Target, a pullulanase from Bacillaceae (possibly a single domain): MNIIEATIEKLDDPFGILTGDRYEIFLMLDVDQDDDLFSENGMMLKLIVVVEQSNYKIAQYDFIEKSTEKIVDFALDEEEKEPVLSYCKKLIAVEESEKSEMN

Starting binder, a 124-residue nanobody: QVQLQESGGGLVQPGGSLRLSCAASGFTLRFYYMSWVRQAPGEGREWVSGITGRRGRKDYADSVKGRFTIARDNVKNTLYLLMDSLKSDDTAVYYCAKESYTPENDQLKRRISWGQGTQVTVSS

Folding the sequences together gives this model.
């Protein structure tokens, strides 16, 4: 599973109802044609990542075909979960750094 | 191949209105932070307005708030800037921009793709 592009958006909680910071992340995937995850419509992984203090967790994820936006019934393997979360941590860190430099 | 094509600029009198369009191809617009950025002659770029990915949260520079509206049509894969109550200070080339992060070795790097721009001129 190869990530070729990512997007991130920090989710607002204007009423202070949610605990921790939440980020919506899309990972655009380049999937080999012989992989079961392959789709001619393209594939991405949508995640909601929650950050409480220094603790990160994947609260939700879905595999989604890019062109149709249909949710595909796949799951991350156990050996895939930690690398994905590590990637999300890096992405959150860069996004927060870019926001600080804009101030 | 990512392409952004702006249109809808022109000459307009103060107080007038224009609608700018940015047709996107090679990617699905609604997954990305999209923005309008303008550049007046002899000046730097000024961020005007942005819209976040799927959630579509809109934001505006103080100088245009209440006068400009960013919008998108996900079916047409097109970004818009509706400009009302135009002033001479709004004269500039307006650019559409796509932002994302791409892997570069062990790092994630922010990438911005730009269109060619469309000229807006506000003069009496």
């Amino acid at each position: 599973m190869n990530i070729i592009e990512a997007t991130i958006e920090k989710l607002d909680d204007p009423f202070g109802i949610l605990t921790g910071d939440r980020y919506e992340i899309f990972l655009m995937l380049d999937v080999d044609q012989d992989d079961d995850l392959f789709s001619e419509n393209g594939m991405m992984l949508k995640l909601i990542v929650v950050v409480e203090q220094s603790n990160y967790k994947i609260a939700q994820y879905d595999f989604i075909e890019k062109s149709t936006e249909k949710i595909v019934d796949f799951a991350l393997d156990e050996e895939e979960k930690e690398p994905v979360l590590s990637y999300c941590k890096k992405l959150i860190a860069v996004e927060e750094s870019e926001k600080s430099e804009m101030n | 191949q990512v392409q952004l094509q702006e249109s809808g600029g022109g000459l307009v009198q103060p107080g007038g209105s224009l609608r700018l369009s940015c047709a996107a191809s090679g990617f699905t617009l609604r997954f990305y932070y999209m923005s309008w950025v303008r550049q007046a002659p002899g000046e730097g770029r000024e961020w005007v307005s942005g819209i976040t990915g799927r959630r579509g949260r809109k934001d505006y520079a103080d100088s245009v708030k209440g006068r400009f509206t960013i919008a998108r049509d996900n079916v047409k894969n097109t970004l818009y800037l509706l400009m009302d109550s135009l002033k001479s200070d709004d004269t500039a080339v307006y650019y559409c921009a796509k932002e994302s992060y791409t892997p570069e070795n062990d790092q994630l790097k922010r990438r911005i793709s730009w269109g060619q721009g469309t000229q807006v001129t506000v003069s009496s």

The site combines target strands, which carry acidic E5, E9 and E24 and hydrophobic F26, M28 and M44, with a helical face running from Y87 to E98. Target loops add D12, K66 and E69. Numbering is sequential along each chain and follows no antibody scheme. All structures and outcomes here are computed predictions, and no binding has been measured. Each design is built from, and compared with, the best design so far.

Q: What do the binder substitutions T28I, R57K and Y101F do?

A: The modelled interaction gets stronger, and all three are kept. In CDR1, I28 rests against target K66 and S67, where threonine only grazed K66. In CDR2, K57 retains the salt bridge to target D12 but loses the one to E9. In CDR3, F101 stays among target A6, I8, L91 and V94, giving up a hydrogen bond to E95, which pairs with binder R110 instead. No single substitution can be credited.

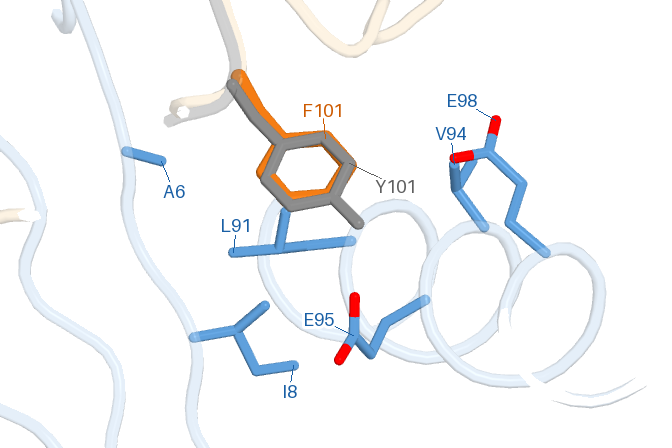
Y101F, with the old side chain gray, the new one orange, and target residues including I8, L91, V94 and E95 blue. In every panel, a dashed line is a polar contact in that particular model; the text goes by what most predictions agree on, which may be fewer bonds.

Q: How does a design with R30N and S100G fare?

A: It strengthens the modelled interaction and becomes the best design so far. Yet binder position 30 loses its salt bridge to target E69, and position 100 its hydrogen bond to target E5. The loops may settle better, since binder F31 gains contact with target F26 and M28, and binder R55 gains a backbone hydrogen bond to target E9.

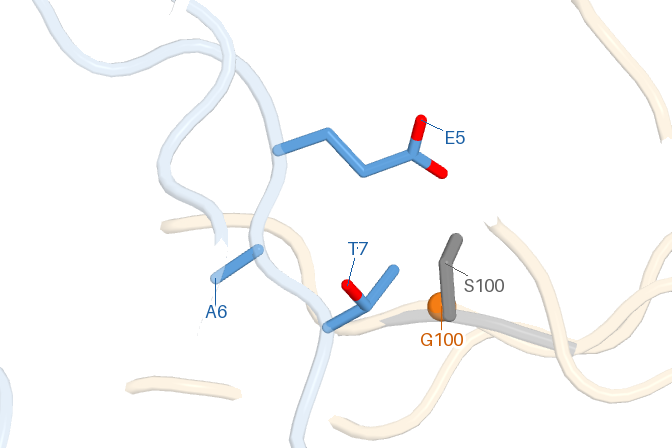
S100G beside target E5, A6 and T7.

Q: What follows from F101Y and P103E?

A: The modelled interaction holds about level, so neither is kept. The tyrosine hydroxyl bonds to target E95 and E98, while binder R110 loses its bridge to E95. The glutamate trades proline's contact with target I4 for a salt bridge to K90. Gains and losses may cancel.

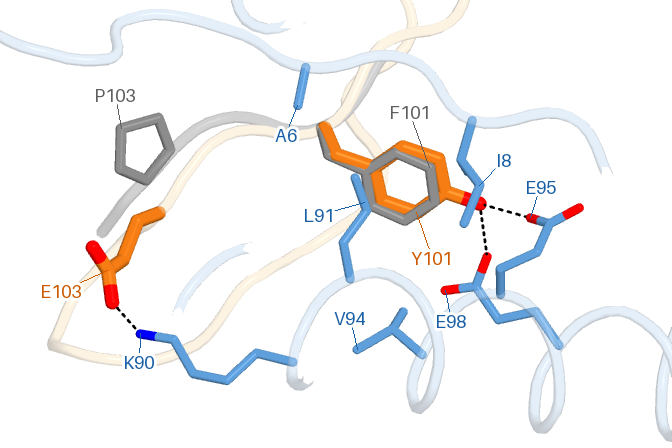
F101Y and P103E with target K90, E95 and E98.

Q: What does E99K do alone?

A: It makes the modelled interaction stronger and is carried forward. The glutamate in CDR3 hardly reached the target, whereas lysine forms salt bridges to target E95 and E98, replacing binder R110 at E95. Positive charge appears to suit this acidic end of the helix.

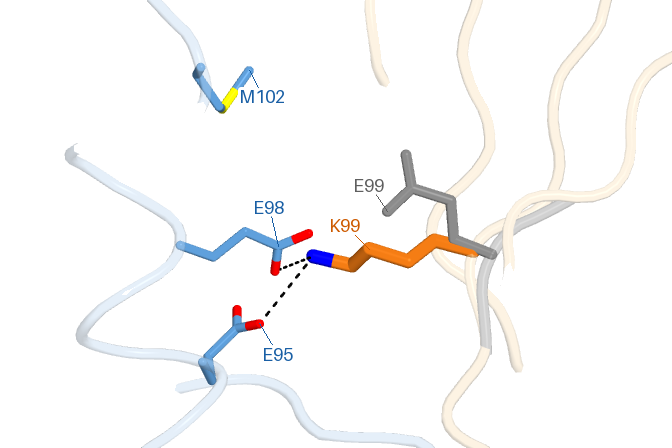
E99K near target E95, E98 and M102.

Q: What about I28P, F101Y and R110P?

A: Little changes in the modelled interaction, and none is retained. Binder P28 keeps only a glancing contact with target K66. Binder P110 lies against target V94 and E98 but cannot form arginine's salt bridge. The tyrosine's hydrogen bonds to target E95 and E98 may compensate.

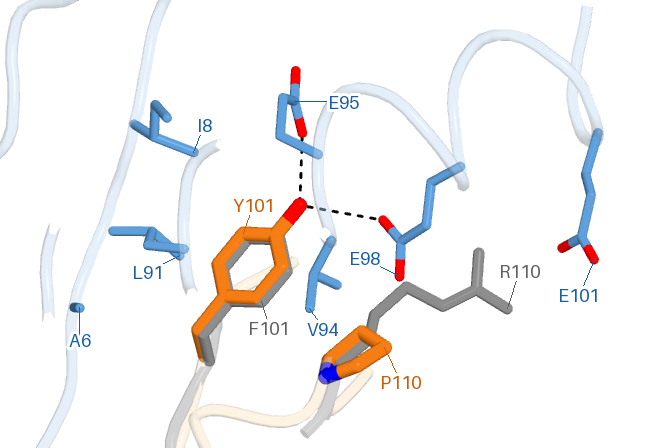
F101Y and R110P with target V94, E95 and E98.

Q: How do R54E and P103V affect the design?

A: The modelled interaction gets much weaker, and both are dropped. Binder R54, in CDR2, paired with target E69. Glutamate finds target K46 instead, but puts negative charge close to E24. Repulsion and the lost bridge are the likelier causes, since the valine adds contacts with target I3 and Y87 and a backbone hydrogen bond with I4.

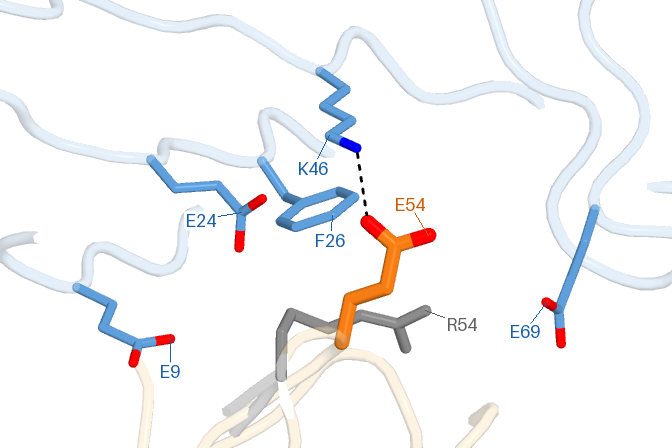
R54E among target E24, F26, K46 and E69.

Q: What happens with T102V, P103E and L108I?

A: A stronger modelled interaction makes this the best design so far. Valine settles against target E5, which threonine only brushed. Glutamate leaves target I4 to meet Y87 and pair with K90. Isoleucine extends leucine's contacts with target Y87 and L91 to K90 and V94. Together, these CDR3 substitutions seem to cover the helix more fully.

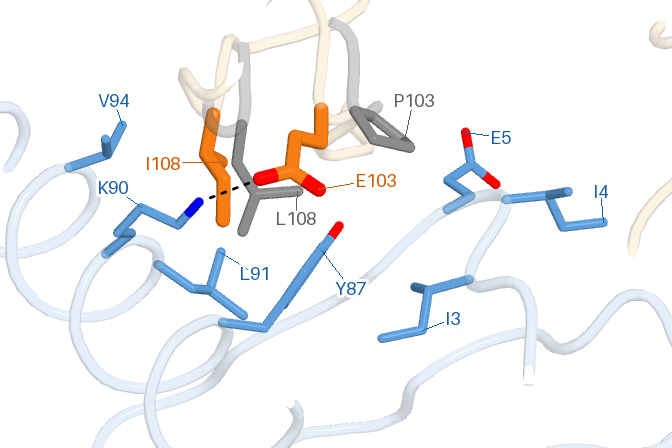
L108I and P103E with target Y87, K90, L91 and V94.

Q: What is the effect of F31N, F101Q and I108D?

A: The modelled interaction becomes far weaker, and the design is discarded. The binder cannot be placed reliably, so its new contacts are unknown. Binder F31 covered target F26, M28 and M44, while binder F101 and I108 shared target L91 and V94. Polar replacements probably remove this hydrophobic anchoring.

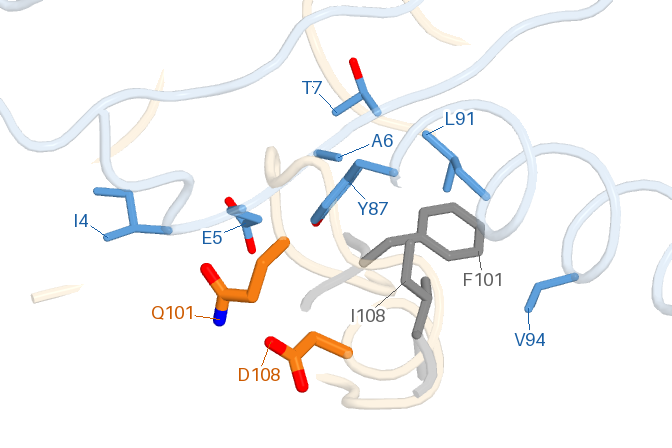
F101Q and I108D laid onto the earlier design's pose, near target A6, Y87, L91 and V94.

Q: What does F31Y do on its own?

A: It leaves the modelled interaction about the same and is not adopted. The ring still covers target F26, M28 and M44, exchanging contact with E69 for a hydrogen bond to the K66 backbone. Either aromatic residue seems to serve.

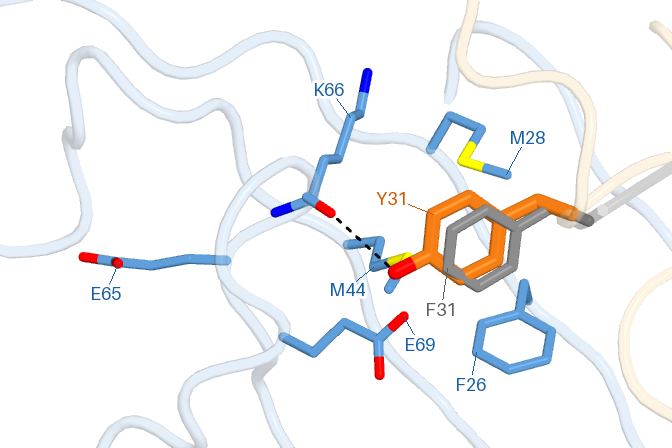
F31Y against target F26, M28, M44 and K66.

Q: How does a design with Y33E, D106W and R110V compare?

A: Its modelled interaction is similar, so it is set aside. Neither residue at binder position 33 engages the target steadily, and position 106 keeps its backbone hydrogen bond to target K90. Valine still touches target E98, but loses arginine's salt bridge there and its hydrogen bond to V94, apparently at little cost.

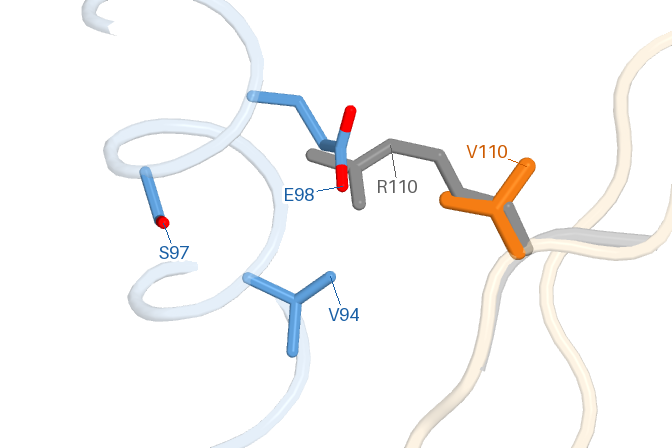
R110V beside target V94, S97 and E98.

Q: What comes of R54K, D59F and R110S?

A: The modelled interaction is essentially unchanged, and none is kept. Lysine loses contact with target E9 and E24 but preserves the E69 salt bridge, suggesting that charge is what counts here. Binder position 59 stays off the interface, and serine holds target E98 by a hydrogen bond in place of a salt bridge.

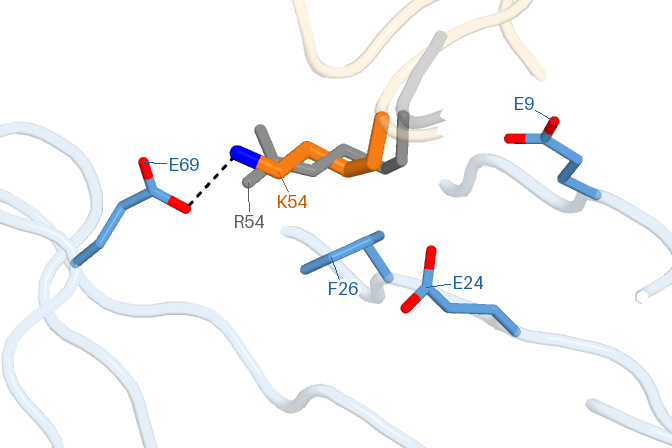
R54K with target E9, E24, F26 and E69.

Q: What do R55K and K99S do together?

A: They weaken the modelled interaction greatly and are dropped. Binder K55 remains positive but loses arginine's salt bridge to target E24, perhaps for lack of reach. Serine gives up the bridges to target E95 and E98. Either loss could contribute.

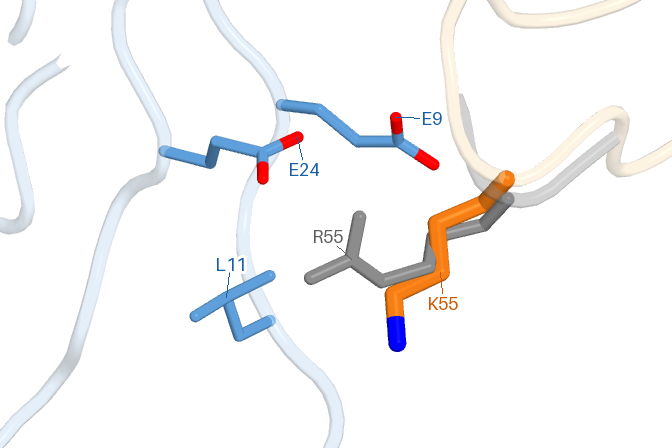
R55K near target E9, L11 and E24.

Q: What about F31S, D59S and R110F?

A: The modelled interaction is much weaker, so none is retained. Serine at binder position 31 scarcely reaches the hydrophobic patch that phenylalanine covered. Binder F110 loses the bridge to target E98, and position 59 still has no stable contact. Earlier designs tolerate substitutions at 59 and 110, making F31S the likeliest cause.

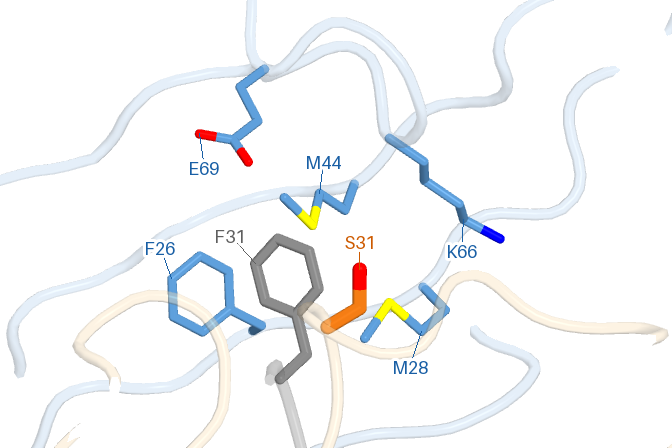
F31S with target F26, M28 and M44.

Q: How do R55H and D106G fare?

A: The modelled interaction stays about even, and neither is adopted. Histidine replaces the salt bridge to target E24 with a hydrogen bond and also touches L11, so reaching E24 may matter more than charge. Glycine preserves the backbone bond to target K90.

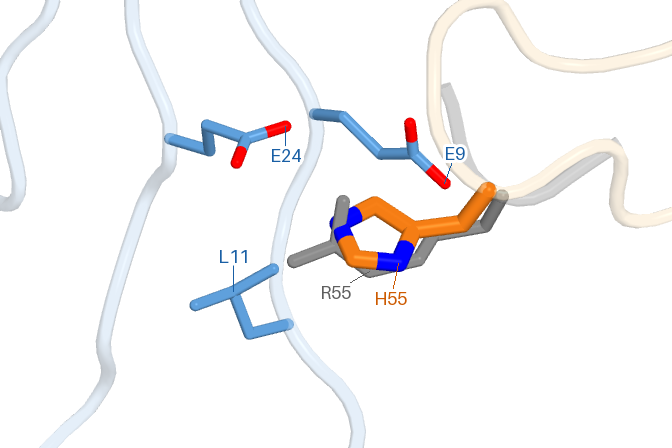
R55H beside target E9, L11 and E24.

Q: What happens when K57R, F101Y and E103P restore starting residues?

A: The modelled interaction gets weaker, and the design is dropped. Arginine adds a bridge to target E9, and tyrosine bonds to target E95 and E98. Proline, however, abandons target Y87 and K90 for I4, and binder R54 and R55 lose their backbone bonds to target E9. These losses may outweigh the added polar contacts.

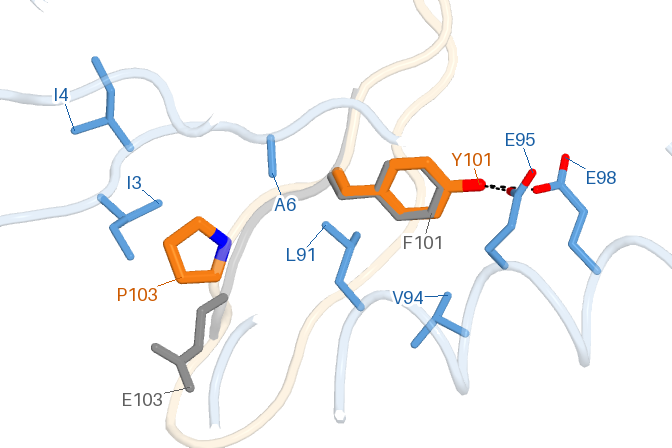
F101Y and E103P with target I4, L91, E95 and E98.

Q: What is the effect of Y33Q, R54K and E103Y?

A: A weaker modelled interaction rules them out. Glutamine only skims target M102, and lysine again keeps target E69 while losing E9 and E24. Binder Y103 still meets target Y87, but its link to K90 is now a hydrogen bond. Since R54K is tolerated in an earlier design, the lost K90 salt bridge is a plausible cause.

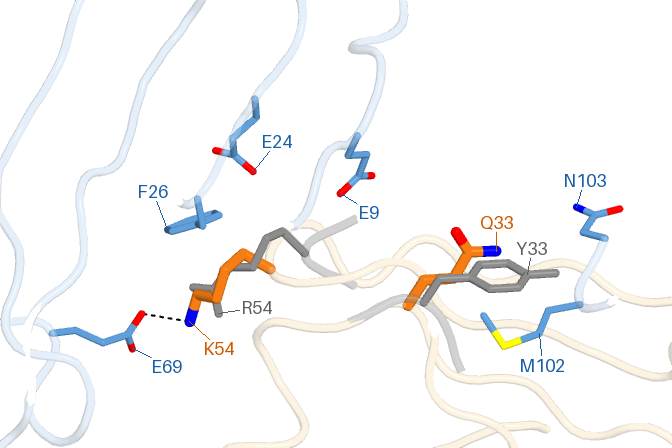
R54K and Y33Q with target E24, F26, E69 and M102.

Q: What do G53N and V102Y do?

A: They make little difference to the modelled interaction and are not kept. Where glycine hardly made contact, asparagine lies against target E9 and bonds to the I8 backbone. Tyrosine loses valine's contact with target E5, possibly offsetting that gain.

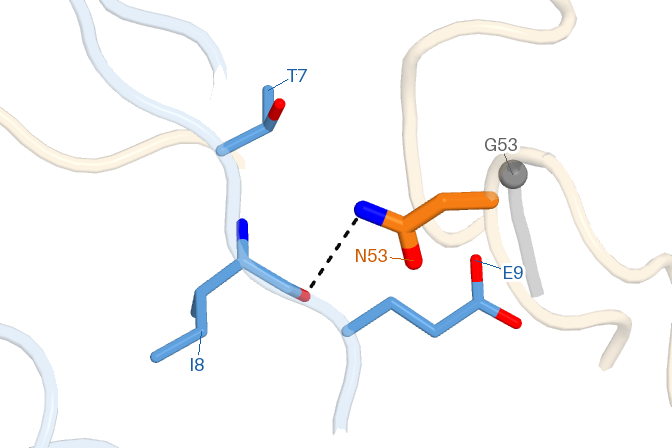
G53N alongside target T7, I8 and E9.

The best design overall carries T28I, R30N, R57K, E99K, S100G, Y101F, T102V, P103E and L108I. Its modelled interaction is far stronger than the starting binder's, and its interface is predicted with confidence.

Its sequence: QVQLQESGGGLVQPGGSLRLSCAASGFILNFYYMSWVRQAPGEGREWVSGITGRRGKKDYADSVKGRFTIARDNVKNTLYLLMDSLKSDDTAVYYCAKKGFVEENDQIKRRISWGQGTQVTVSS

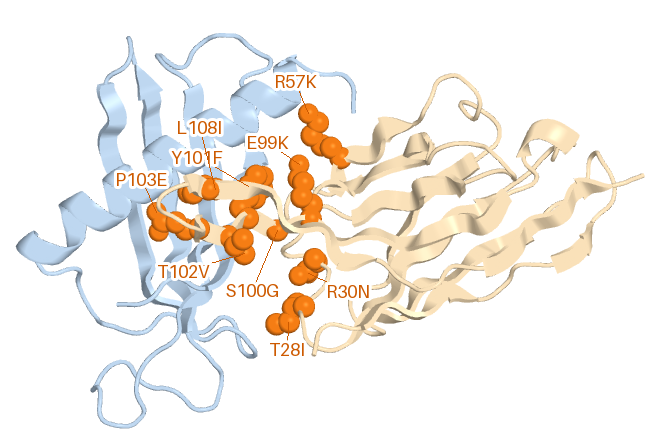
The final complex, with the target pale blue, the binder pale orange, and side chains that differ from the start as orange spheres.

Against this target, the predictions favor hydrophobic anchors surrounded by complementary charges. Binder position 31 calls for an aromatic ring over target F26, M28 and M44. An aromatic residue at binder position 101 and isoleucine at 108 cover target L91 and V94, while the backbone of 101 pairs with target A6.

Around these anchors, the predictions favor a positive residue at binder position 54 facing target E69, lysine at 99 facing target E95 and E98, and a side chain at 55 that can bond to target E24. Position 103 suits glutamate, opposite target K90, although its benefit appears only alongside other substitutions. Binder Y32, T52 and K98 also hold target E5 or E9, but are never varied.

Binder positions 59, 106 and 110 appear tolerant. The changes to avoid are small or polar residues in place of the anchors, negative charge near target E24, and loss of the charge pairing along the helix.